# Mutations at the interface of a nanobody and a diamine N-acetyltransferase

## The target and its site

The target is a diamine N-acetyltransferase from Spirochaetaceae, or possibly one domain of it.

Target sequence: MDNHIIELKEIGNENWRDVYKLEVFEEQKEFVADPGYYMCLCSYGSLWHPLAIYRDNAPIGFIMWAIDDEDNSCWLGGFLIDKNFQRKGCGRKALELIMKKLRTEKNPDSFALSYLPSNDASGLYYLLGFRETGEKEDDEIVARLKLKD

The binder is a nanobody (VHH), numbered sequentially along its chain, as is the target.

Starting sequence: EVQLVESGGGLVQPGGSLRLSCAASGFPILFGRLAWFRQAPGKEREGVSGINTDKGSTYYADSVKGRFTISSDNAKNTVYLQMNSLRPEDTAVYYCARIEYPRTSRLRESNVKYWGKGTLVTVSS

In silico complex, binder last:
């Protein structure tokens, strides 16, 4: 049915401008910053690691990840899909891919993320197995996916 | 090279005010998470206040809520801590810190990547 290929790629000299140009819908900008901000955040630090999301060799999204070494959780942040590629299953596939990749590479005890209560993406996280823990980050709800008991 | 330079400490009477400054270099504070920690004589260093510059969100330890205000000036690459209604128990060396951790509201010393040298605040008659 869906014959499109979703891939994760490193961001560098050959593609950072394509990532910079990604846009979400205007009403979603209260939930995510611009891709340029996230790339700078990752570049000026050492904790967050950026990845570009591709569909059939075209950049369609961004995500970043970080390890919290106090509880061995892998945090996912800055997740966005370009407005022209939303609601086509690309976000779900990208999240599945990054979690599979990082389970193998980092062996975390859990994945973690946070979102504003009004963010429509919360339903996607629930379907992927994330559950709210009662924790908060500022006004954002924390949800976790446990990989180990 | 990342540097954090605190200033504004000094001796002040109980009930007085001080404003601490942390001038950052080597990175734009817009792309960082910055905080103030303090260490009183004979005590462990503790988180006081933090700021996430991308959303403007702030965090305060319960002991300073309502009395201290953290703020930033991205053009000057500087973070401030306005300390009002000072008490003798606020006496400490205050440190500016750049924190790298995924969460925005928690102040964990183990997640501090860069420390300033500190500025002494003494609250005494």
């Amino acid at each position: 049915m869906d014959n499109h290929i979703i891939e994760l790629k490193e961001i560098g000299n050959e593609n950072w401008r394509d990532v910079y140009k990604l846009e979400v819908f205007e009403e979603q900008k209260e939930f995510v910053a611009d891709p340029g901000y996230y790339m700078c955040l990752c570049s000026y630090g050492s904790l967050w690691h950026p990845l570009a999301i591709y569909r059939d060799n075209a950049p369609i999204g961004f995500i970043m990840w970080a390890i919290d070494d106090e509880d061995n959780s892998c945090w996912l942040g800055g997740f966005l899909i370009d407005k022209n590629f939303q609601r086509k299953g690309c976000g779900r596939k990208a999240l599945e891919l990054i979690m599979k990749k990082l389970r193998t590479e980092k062996n975390p005890d859990s994945f973690a993320l946070s979102y504003l209560p009004s963010n429509d993406a919360s339903g996607l996280y629930y379907l992927l197995g994330f559950r709210e823990t009662g924790e908060k980050e500022d006004d954002e709800i924390v949800a976790r996916l446990k990989l180990k008991d | 090279e990342v540097q954090l330079v605190e200033s504004g400490g000094g001796l002040v009477q109980p009930g007085g005010s001080l404003r601490l400054s942390c001038a950052a270099s080597g990175f734009p504070i817009l792309f960082g998470r910055l905080a103030w920690f303090r260490q009183a004589p004979g005590k462990e260093r503790e988180g006081v206040s933090g700021i996430n510059t991308d959303k403007g969100s702030t965090y305060y330890a319960d002991s300073v809520k309502g009395r201290f205000t953290i703020s930033s000036d991205n053009a000057k690459n500087t973070v401030y801590l306005q300390m009002n209604s000072l008490r003798p128990e606020d006496t400490a060396v205050y440190y500016c810190a750049r924190i790298e951790y995924p969460r925005t509201s928690r102040l964990r010393e183990s997640n501090v990547k860069y420390w300033g040298k500190g500025t002494l605040v003494t609250v005494s008659s």

The target site combines the helical residues Y37, C40, L41 and Y44, the strand residues D68 and W75, and loops carrying A33, D34, G45 to W48, E70 and the acidic run E137 to E140. All structures and binding effects described here are inferred by computation, not observed in experiments. Each design adds mutations to the template, the highest-ranking nanobody up to that point, and is compared with it.

## Design 1: G26P

G26P in CDR1 leaves the ranking essentially unchanged. The glycine only grazes target Y44 and the proline makes no lasting contact, so little seems to depend on this peripheral position. The starting sequence remains the template.

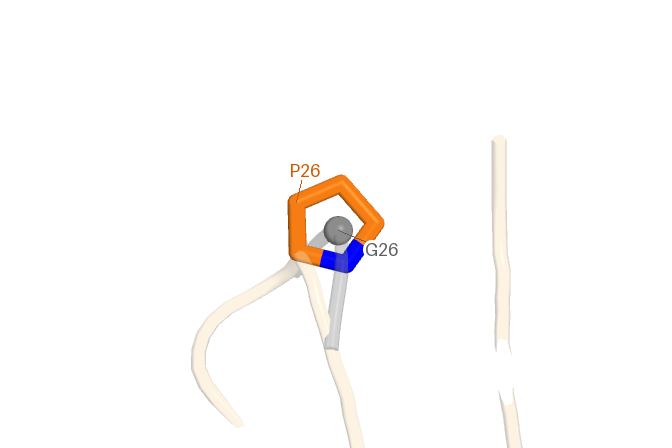
G26P, with no target residue near enough to draw; close-ups show old side chains in gray, new ones in orange and target residues in blue. Throughout, dashed lines are the polar contacts of just the one model drawn; the text follows the consensus of the predictions, so the two can differ.

## Design 2: F31Y

F31Y, also in CDR1, is computed to be strongly unfavorable and is dropped. The phenylalanine lies against target Y37, C40, L41 and Y44, whereas the mutant has no reliable pose. Tyrosine adds only a hydroxyl, and the contacts do not reveal why it fares so poorly in this template.

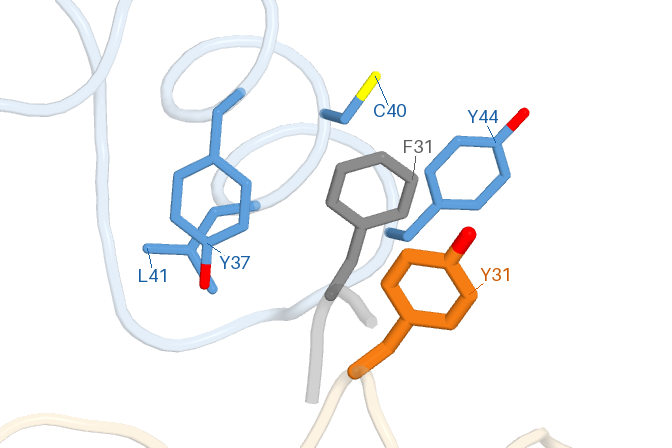
F31Y beside target Y37, C40, L41 and Y44.

## Design 3: E100Y/R103N

The CDR3 pair E100Y/R103N ranks far lower and is discarded. E100 hydrogen-bonds to target S46 and the backbone of S46 and L47, while R103 rests on target W75 and forms salt bridges with E135 and E137. The mutant cannot be placed confidently, and either substitution could be responsible.

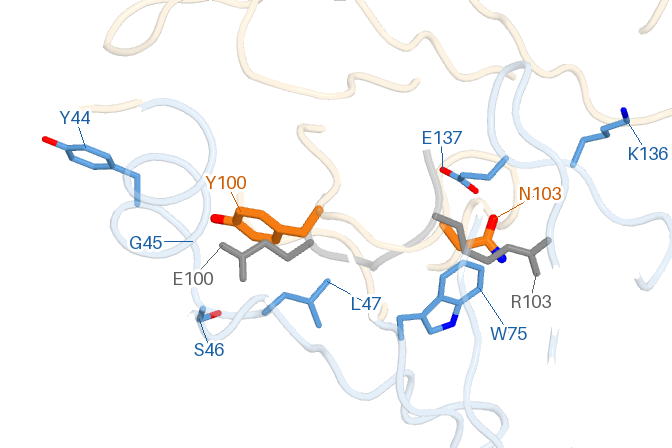
E100Y/R103N with target Y44 to L47, W75, K136 and E137.

## Design 4: R106Y/S110L

For R106Y/S110L in CDR3, the predicted effect is negative, and the template stands. R106 has no persistent target contact and S110 only brushes target E70, yet the mutant's pose is uncertain. The new side chains may disturb the loop's shape, although the contacts offer no explanation.

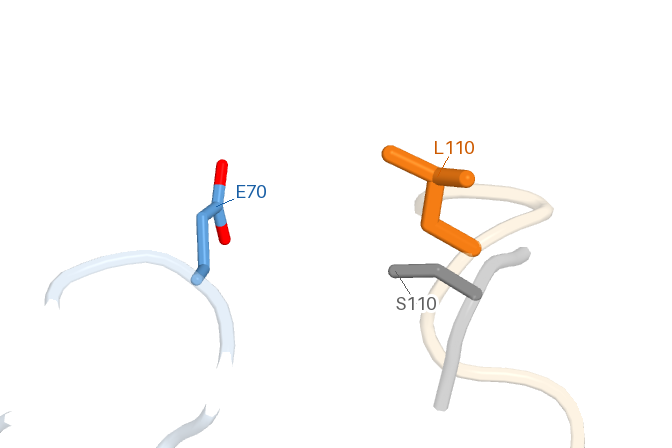
S110L near target E70.

## Design 5: R106F/S110G

R106F/S110G ranks about level with the template and is not retained. Neither new residue engages the target steadily, and binder E100 loses its hydrogen bond to the backbone of target L47. An aromatic residue at 106 thus appears tolerable, at least alongside glycine at 110.

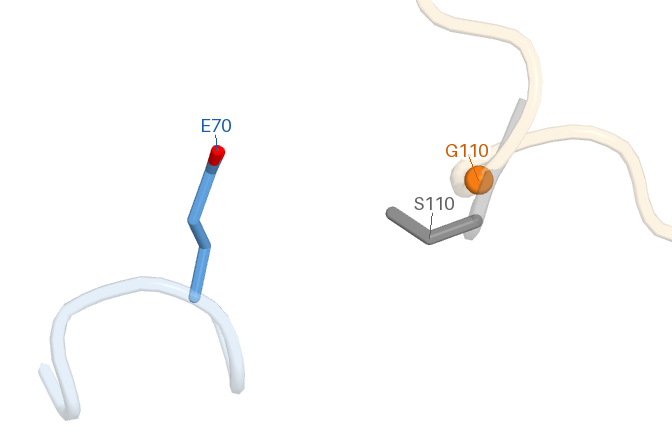
S110G near target E70.

## Design 6: D54Y

D54Y in CDR2 is computed to be favorable and enters the template. The aspartate lies against target Y37; the tyrosine keeps that contact and also reaches target A33. A ring probably suits this nonpolar patch better than a carboxylate, which is costly to shield from water and sits near target D34.

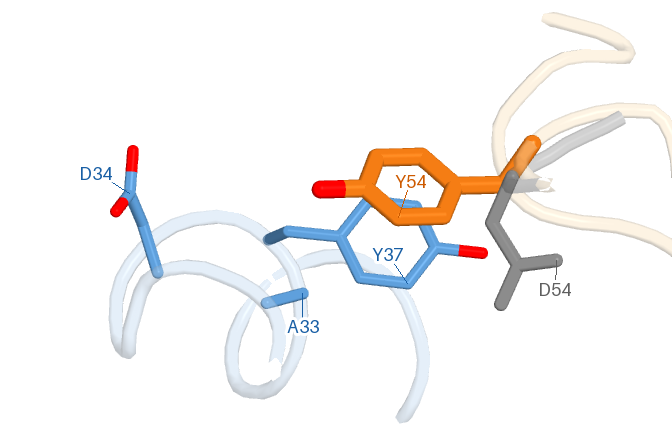
D54Y with target A33, D34 and Y37.

## Design 7: S105T

The predicted effect of S105T in CDR3 is neutral, so the template keeps serine. The serine hydrogen-bonds to target E137 through both backbone and side chain, whereas the threonine simply packs against it. The new packing may offset the lost bonds.

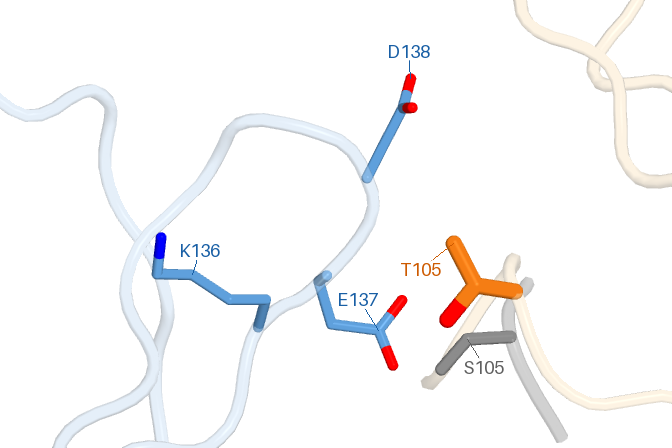
S105T with target K136, E137 and D138.

## Design 8: P28Y/R98L/R108H

P28Y/R98L/R108H ranks much lower and is set aside. Target Y44 loses both the packing of P28 in CDR1 and the backbone hydrogen bond from R98 in CDR3. Farther along CDR3, histidine scarcely reaches target E70, with which R108 forms a salt bridge. Binder F31 also slips off target L41, and these losses cannot be weighed separately.

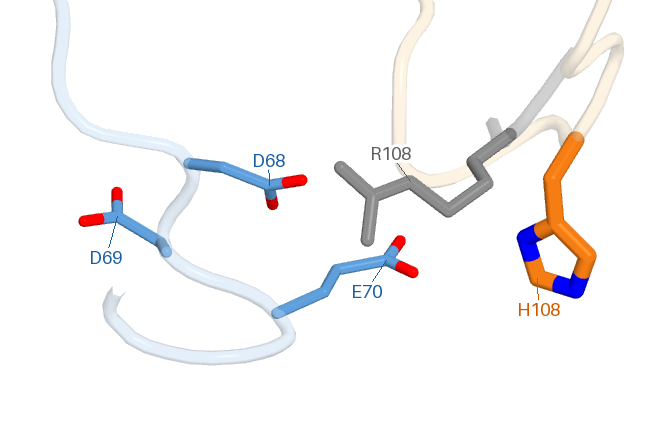
R108H with target D68, D69 and E70.

## Design 9: F31Y/Y101S/R103V

F31Y/Y101S/R103V ranks higher and becomes the template. Y31 covers the same helical residues of the target as F31. In CDR3, S101 gives up the tyrosine's hydrogen bond and packing with target D68. V103 stays on target W75, shedding the arginine's salt bridges to E135 and E137 but also its proximity to the like-charged target R144. Binder K55 gains a salt bridge to target D139, while E100 loses its packing on target L47.

The smaller CDR3 residues may let the nanobody settle differently, though no single mutation can be credited. The contrast with design 2 suggests that tolerance of Y31 depends on the surrounding sequence.

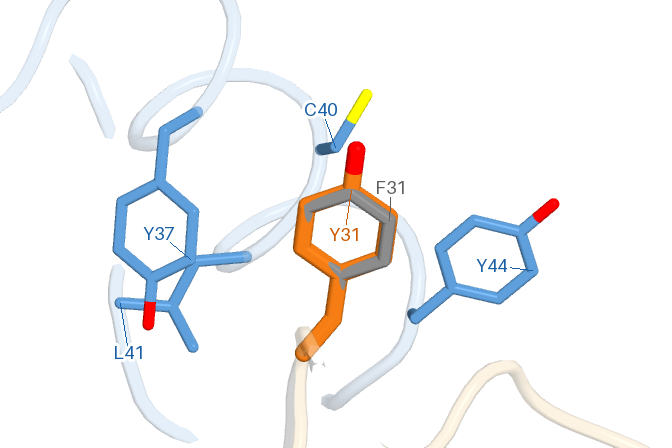
F31Y against target Y37, C40, L41 and Y44.

## Design 10: P28V/Y54F

The predicted effect of P28V/Y54F is strongly negative, and neither mutation is kept. F54 still lies on target A33 and Y37, but V28 loses the proline's contact with target Y44, and binder K55 parts from target D139. Proline may help shape CDR1, although the missing hydroxyl at 54 could also matter.

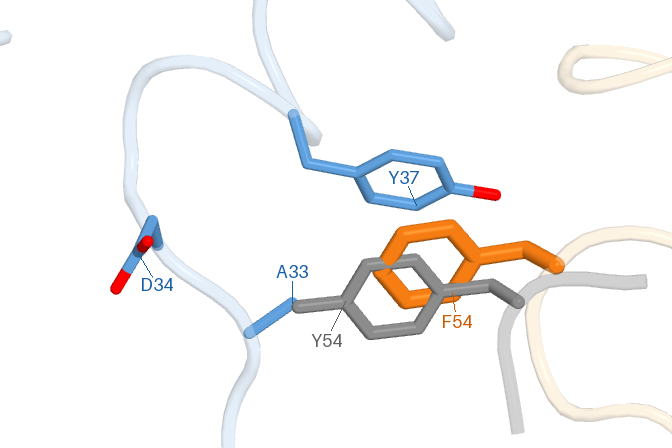
Y54F with target A33, D34 and Y37.

## Design 11: L30Y/Y31F/S57R

L30Y/Y31F/S57R is computed to be unfavorable, leaving the template as it is. Y30 meets target Y37 more fully than leucine, and F31 preserves the helical contacts. In CDR2, R57 trades the serine's hydrogen bond to target D138 for salt bridges with D139 and E140, while binder K55 loses D139. The arginine may compete with that lysine, which would limit the value of the added charge.

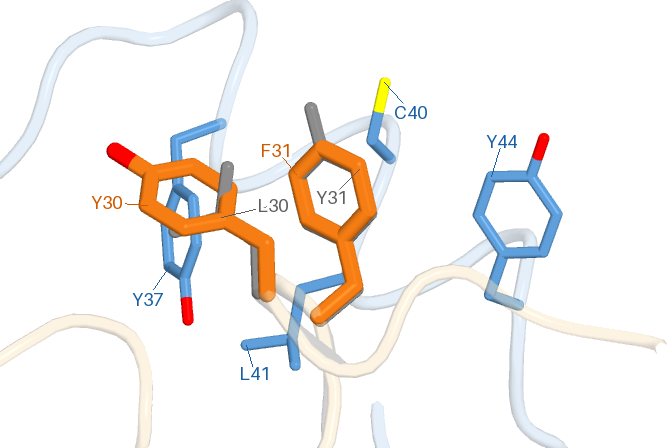
L30Y/Y31F with target Y37, C40, L41 and Y44.

## Design 12: T104R/S105T

T104R/S105T in CDR3 produces no appreciable change in rank and is not adopted. R104 loses the threonine's side-chain hydrogen bond to target E137 but forms salt bridges with D138 and E140, and binder R106 gains one with target D68. T105 still binds E137 through its hydroxyl but lacks the serine's backbone-mediated bonds with target K136 and E137. Exposed salt bridges may barely repay the cost of displacing water.

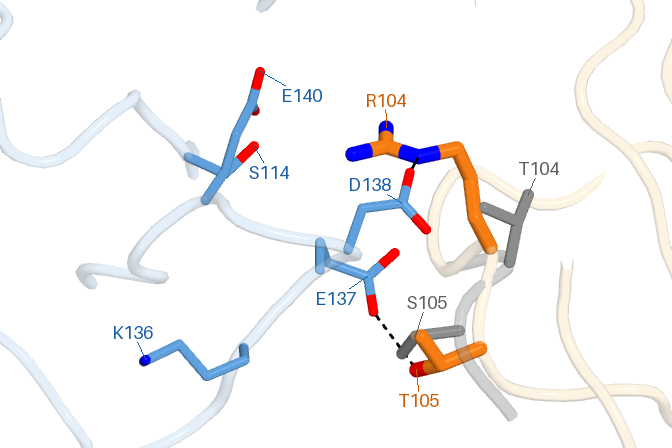
T104R/S105T with target S114, K136, E137, D138 and E140.

## Design 13: T104P/S105T

For T104P/S105T the predicted effect is positive, and both mutations join the template. P104 gives up the threonine's hydrogen bonds to target E137, but T105 holds that residue through backbone and side chain and packs against D138 too. Binder V103 also reaches E137, while S57 and P102 lose some packing. Since design 12 differs only at 104, proline is preferred to arginine here, perhaps because it stiffens the loop and positions its neighbors.

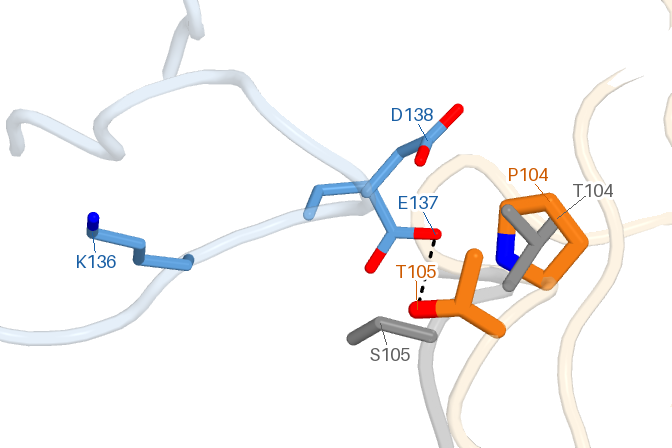
T104P/S105T with target K136, E137 and D138.

## Design 14: Y31H/Y54L/S57A

Y31H/Y54L/S57A ranks far below the template and is rejected. It replaces both tyrosines that lie on target Y37 with smaller residues and removes the hydroxyl that bonds to target D138. No trustworthy pose emerges, so reduced coverage of the helix is only a plausible cause.

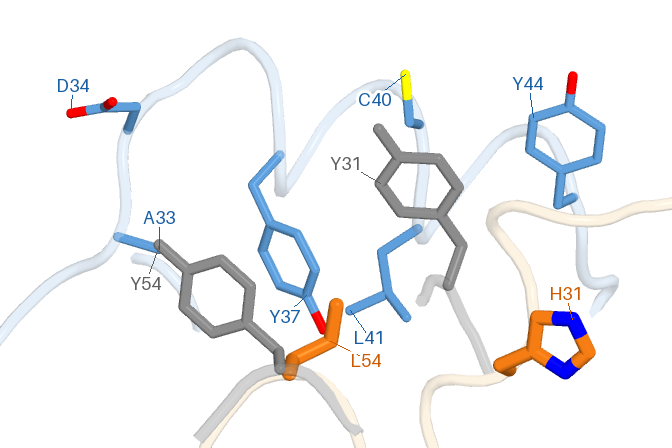
Y31H/Y54L, laid onto the template's pose, with target A33, D34, Y37, C40, L41 and Y44.

## Design 15: F27L/Y59R/V103T

F27L/Y59R/V103T is computed to be highly unfavorable and is not carried forward. L27 in CDR1 gains packing on target Y44, and R59 in CDR2 a salt bridge to target D138. However, T103 keeps only target W75, losing E137, and the binder's K55 salt bridge to D139, R98 hydrogen bond to Y44 and R108 packing on E70 all disappear. The new contacts seem to come at the expense of established ones.

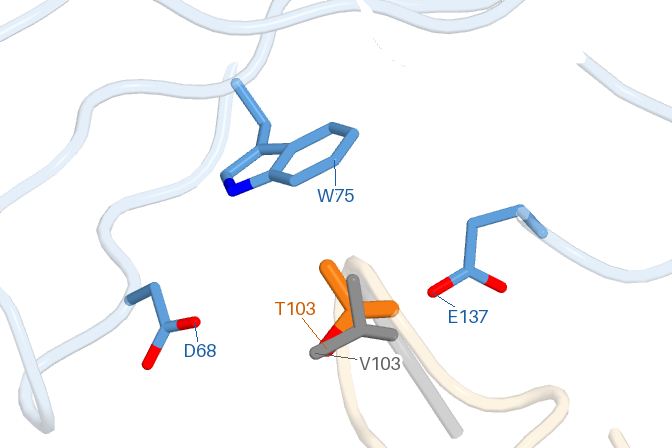
V103T with target D68, W75 and E137.

## Design 16: Y31I/R106S

With Y31I/R106S the ranking falls sharply, and the template is retained. I31 touches the same helical residues of the target as tyrosine, and S106 loses only a glancing contact with target E137. Elsewhere, despite some new contacts, binder K55 loses target D139, and E100 and T105 each lose a backbone-mediated hydrogen bond. A branched side chain may seat the helix less well than a flat ring, but R106S could contribute.

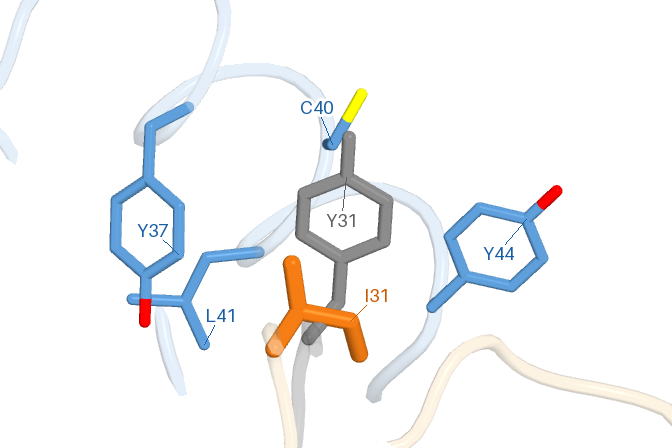
Y31I with target Y37, C40, L41 and Y44.

## Design 17: R98S/S101D/R108I

The CDR3 combination R98S/S101D/R108I ranks lower and is not kept. S98 lacks the arginine's hydrogen bond to the backbone of target Y44, D101 brings a negative charge near target D68, and I108 touches target E70 without a salt bridge. Binder K55 again loses target D139. Poorer charge complementarity probably outweighs the extra packing by binder E100 and P104.

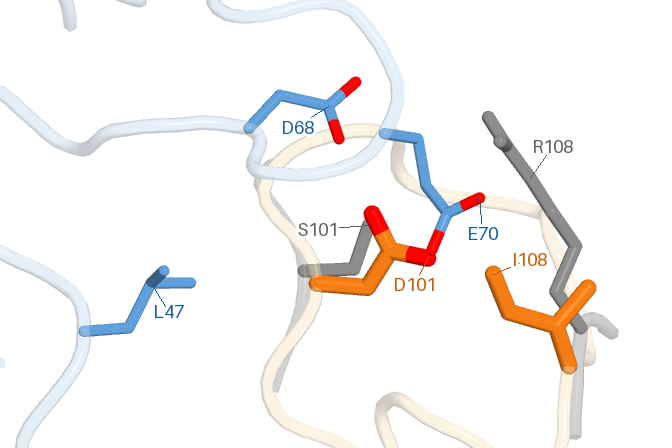
S101D/R108I with target L47, D68 and E70.

## The final design and what the target asks of a binder

Design 13 is the best overall, carrying F31Y/D54Y/Y101S/R103V/T104P/S105T. It ranks far higher than the starting nanobody, and its interface is predicted with confidence.

Final sequence: EVQLVESGGGLVQPGGSLRLSCAASGFPILYGRLAWFRQAPGKEREGVSGINTYKGSTYYADSVKGRFTISSDNAKNTVYLQMNSLRPEDTAVYYCARIESPVPTRLRESNVKYWGKGTLVTVSS

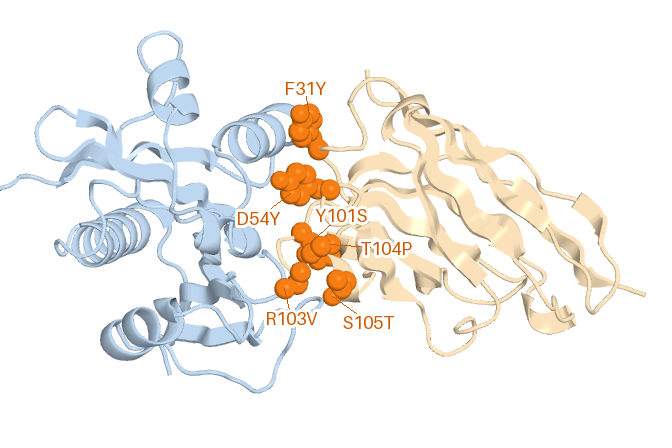
The final complex, with the target in pale blue, the binder in pale orange and side chains that differ from the start as orange spheres.

At the target's helix, the predictions favor aromatic residues at binder positions 31 and 54, with P28 against target Y44 and binder R33 hydrogen-bonded to target Y37. Tyrosine at 54 has the clearest individual support, whereas the choice between tyrosine and phenylalanine at 31 appears to depend on context.

In CDR3, they favor compact residues from 101 to 105. P102 fits against target L47, W48, D68 and W75, V103 covers W75 and E137, and P104 accompanies a T105 that hydrogen-bonds to E137. Polar partners complete the interface: binder R98 for the backbone of target Y44, E100 and K113 for target S46, R108 for target E70, and K55 and S57 for the acidic loop at D138 and D139.

The predictions discourage replacing P28, R98 or R108, putting smaller residues at 31, or placing an acid near target D68, although each of these is tested only in combination. Adding arginine at 57, 59 or 104 creates salt bridges without raising the rank of those designs. This acidic site is predicted to reward close fit and well-placed existing charges more than additional positive charge.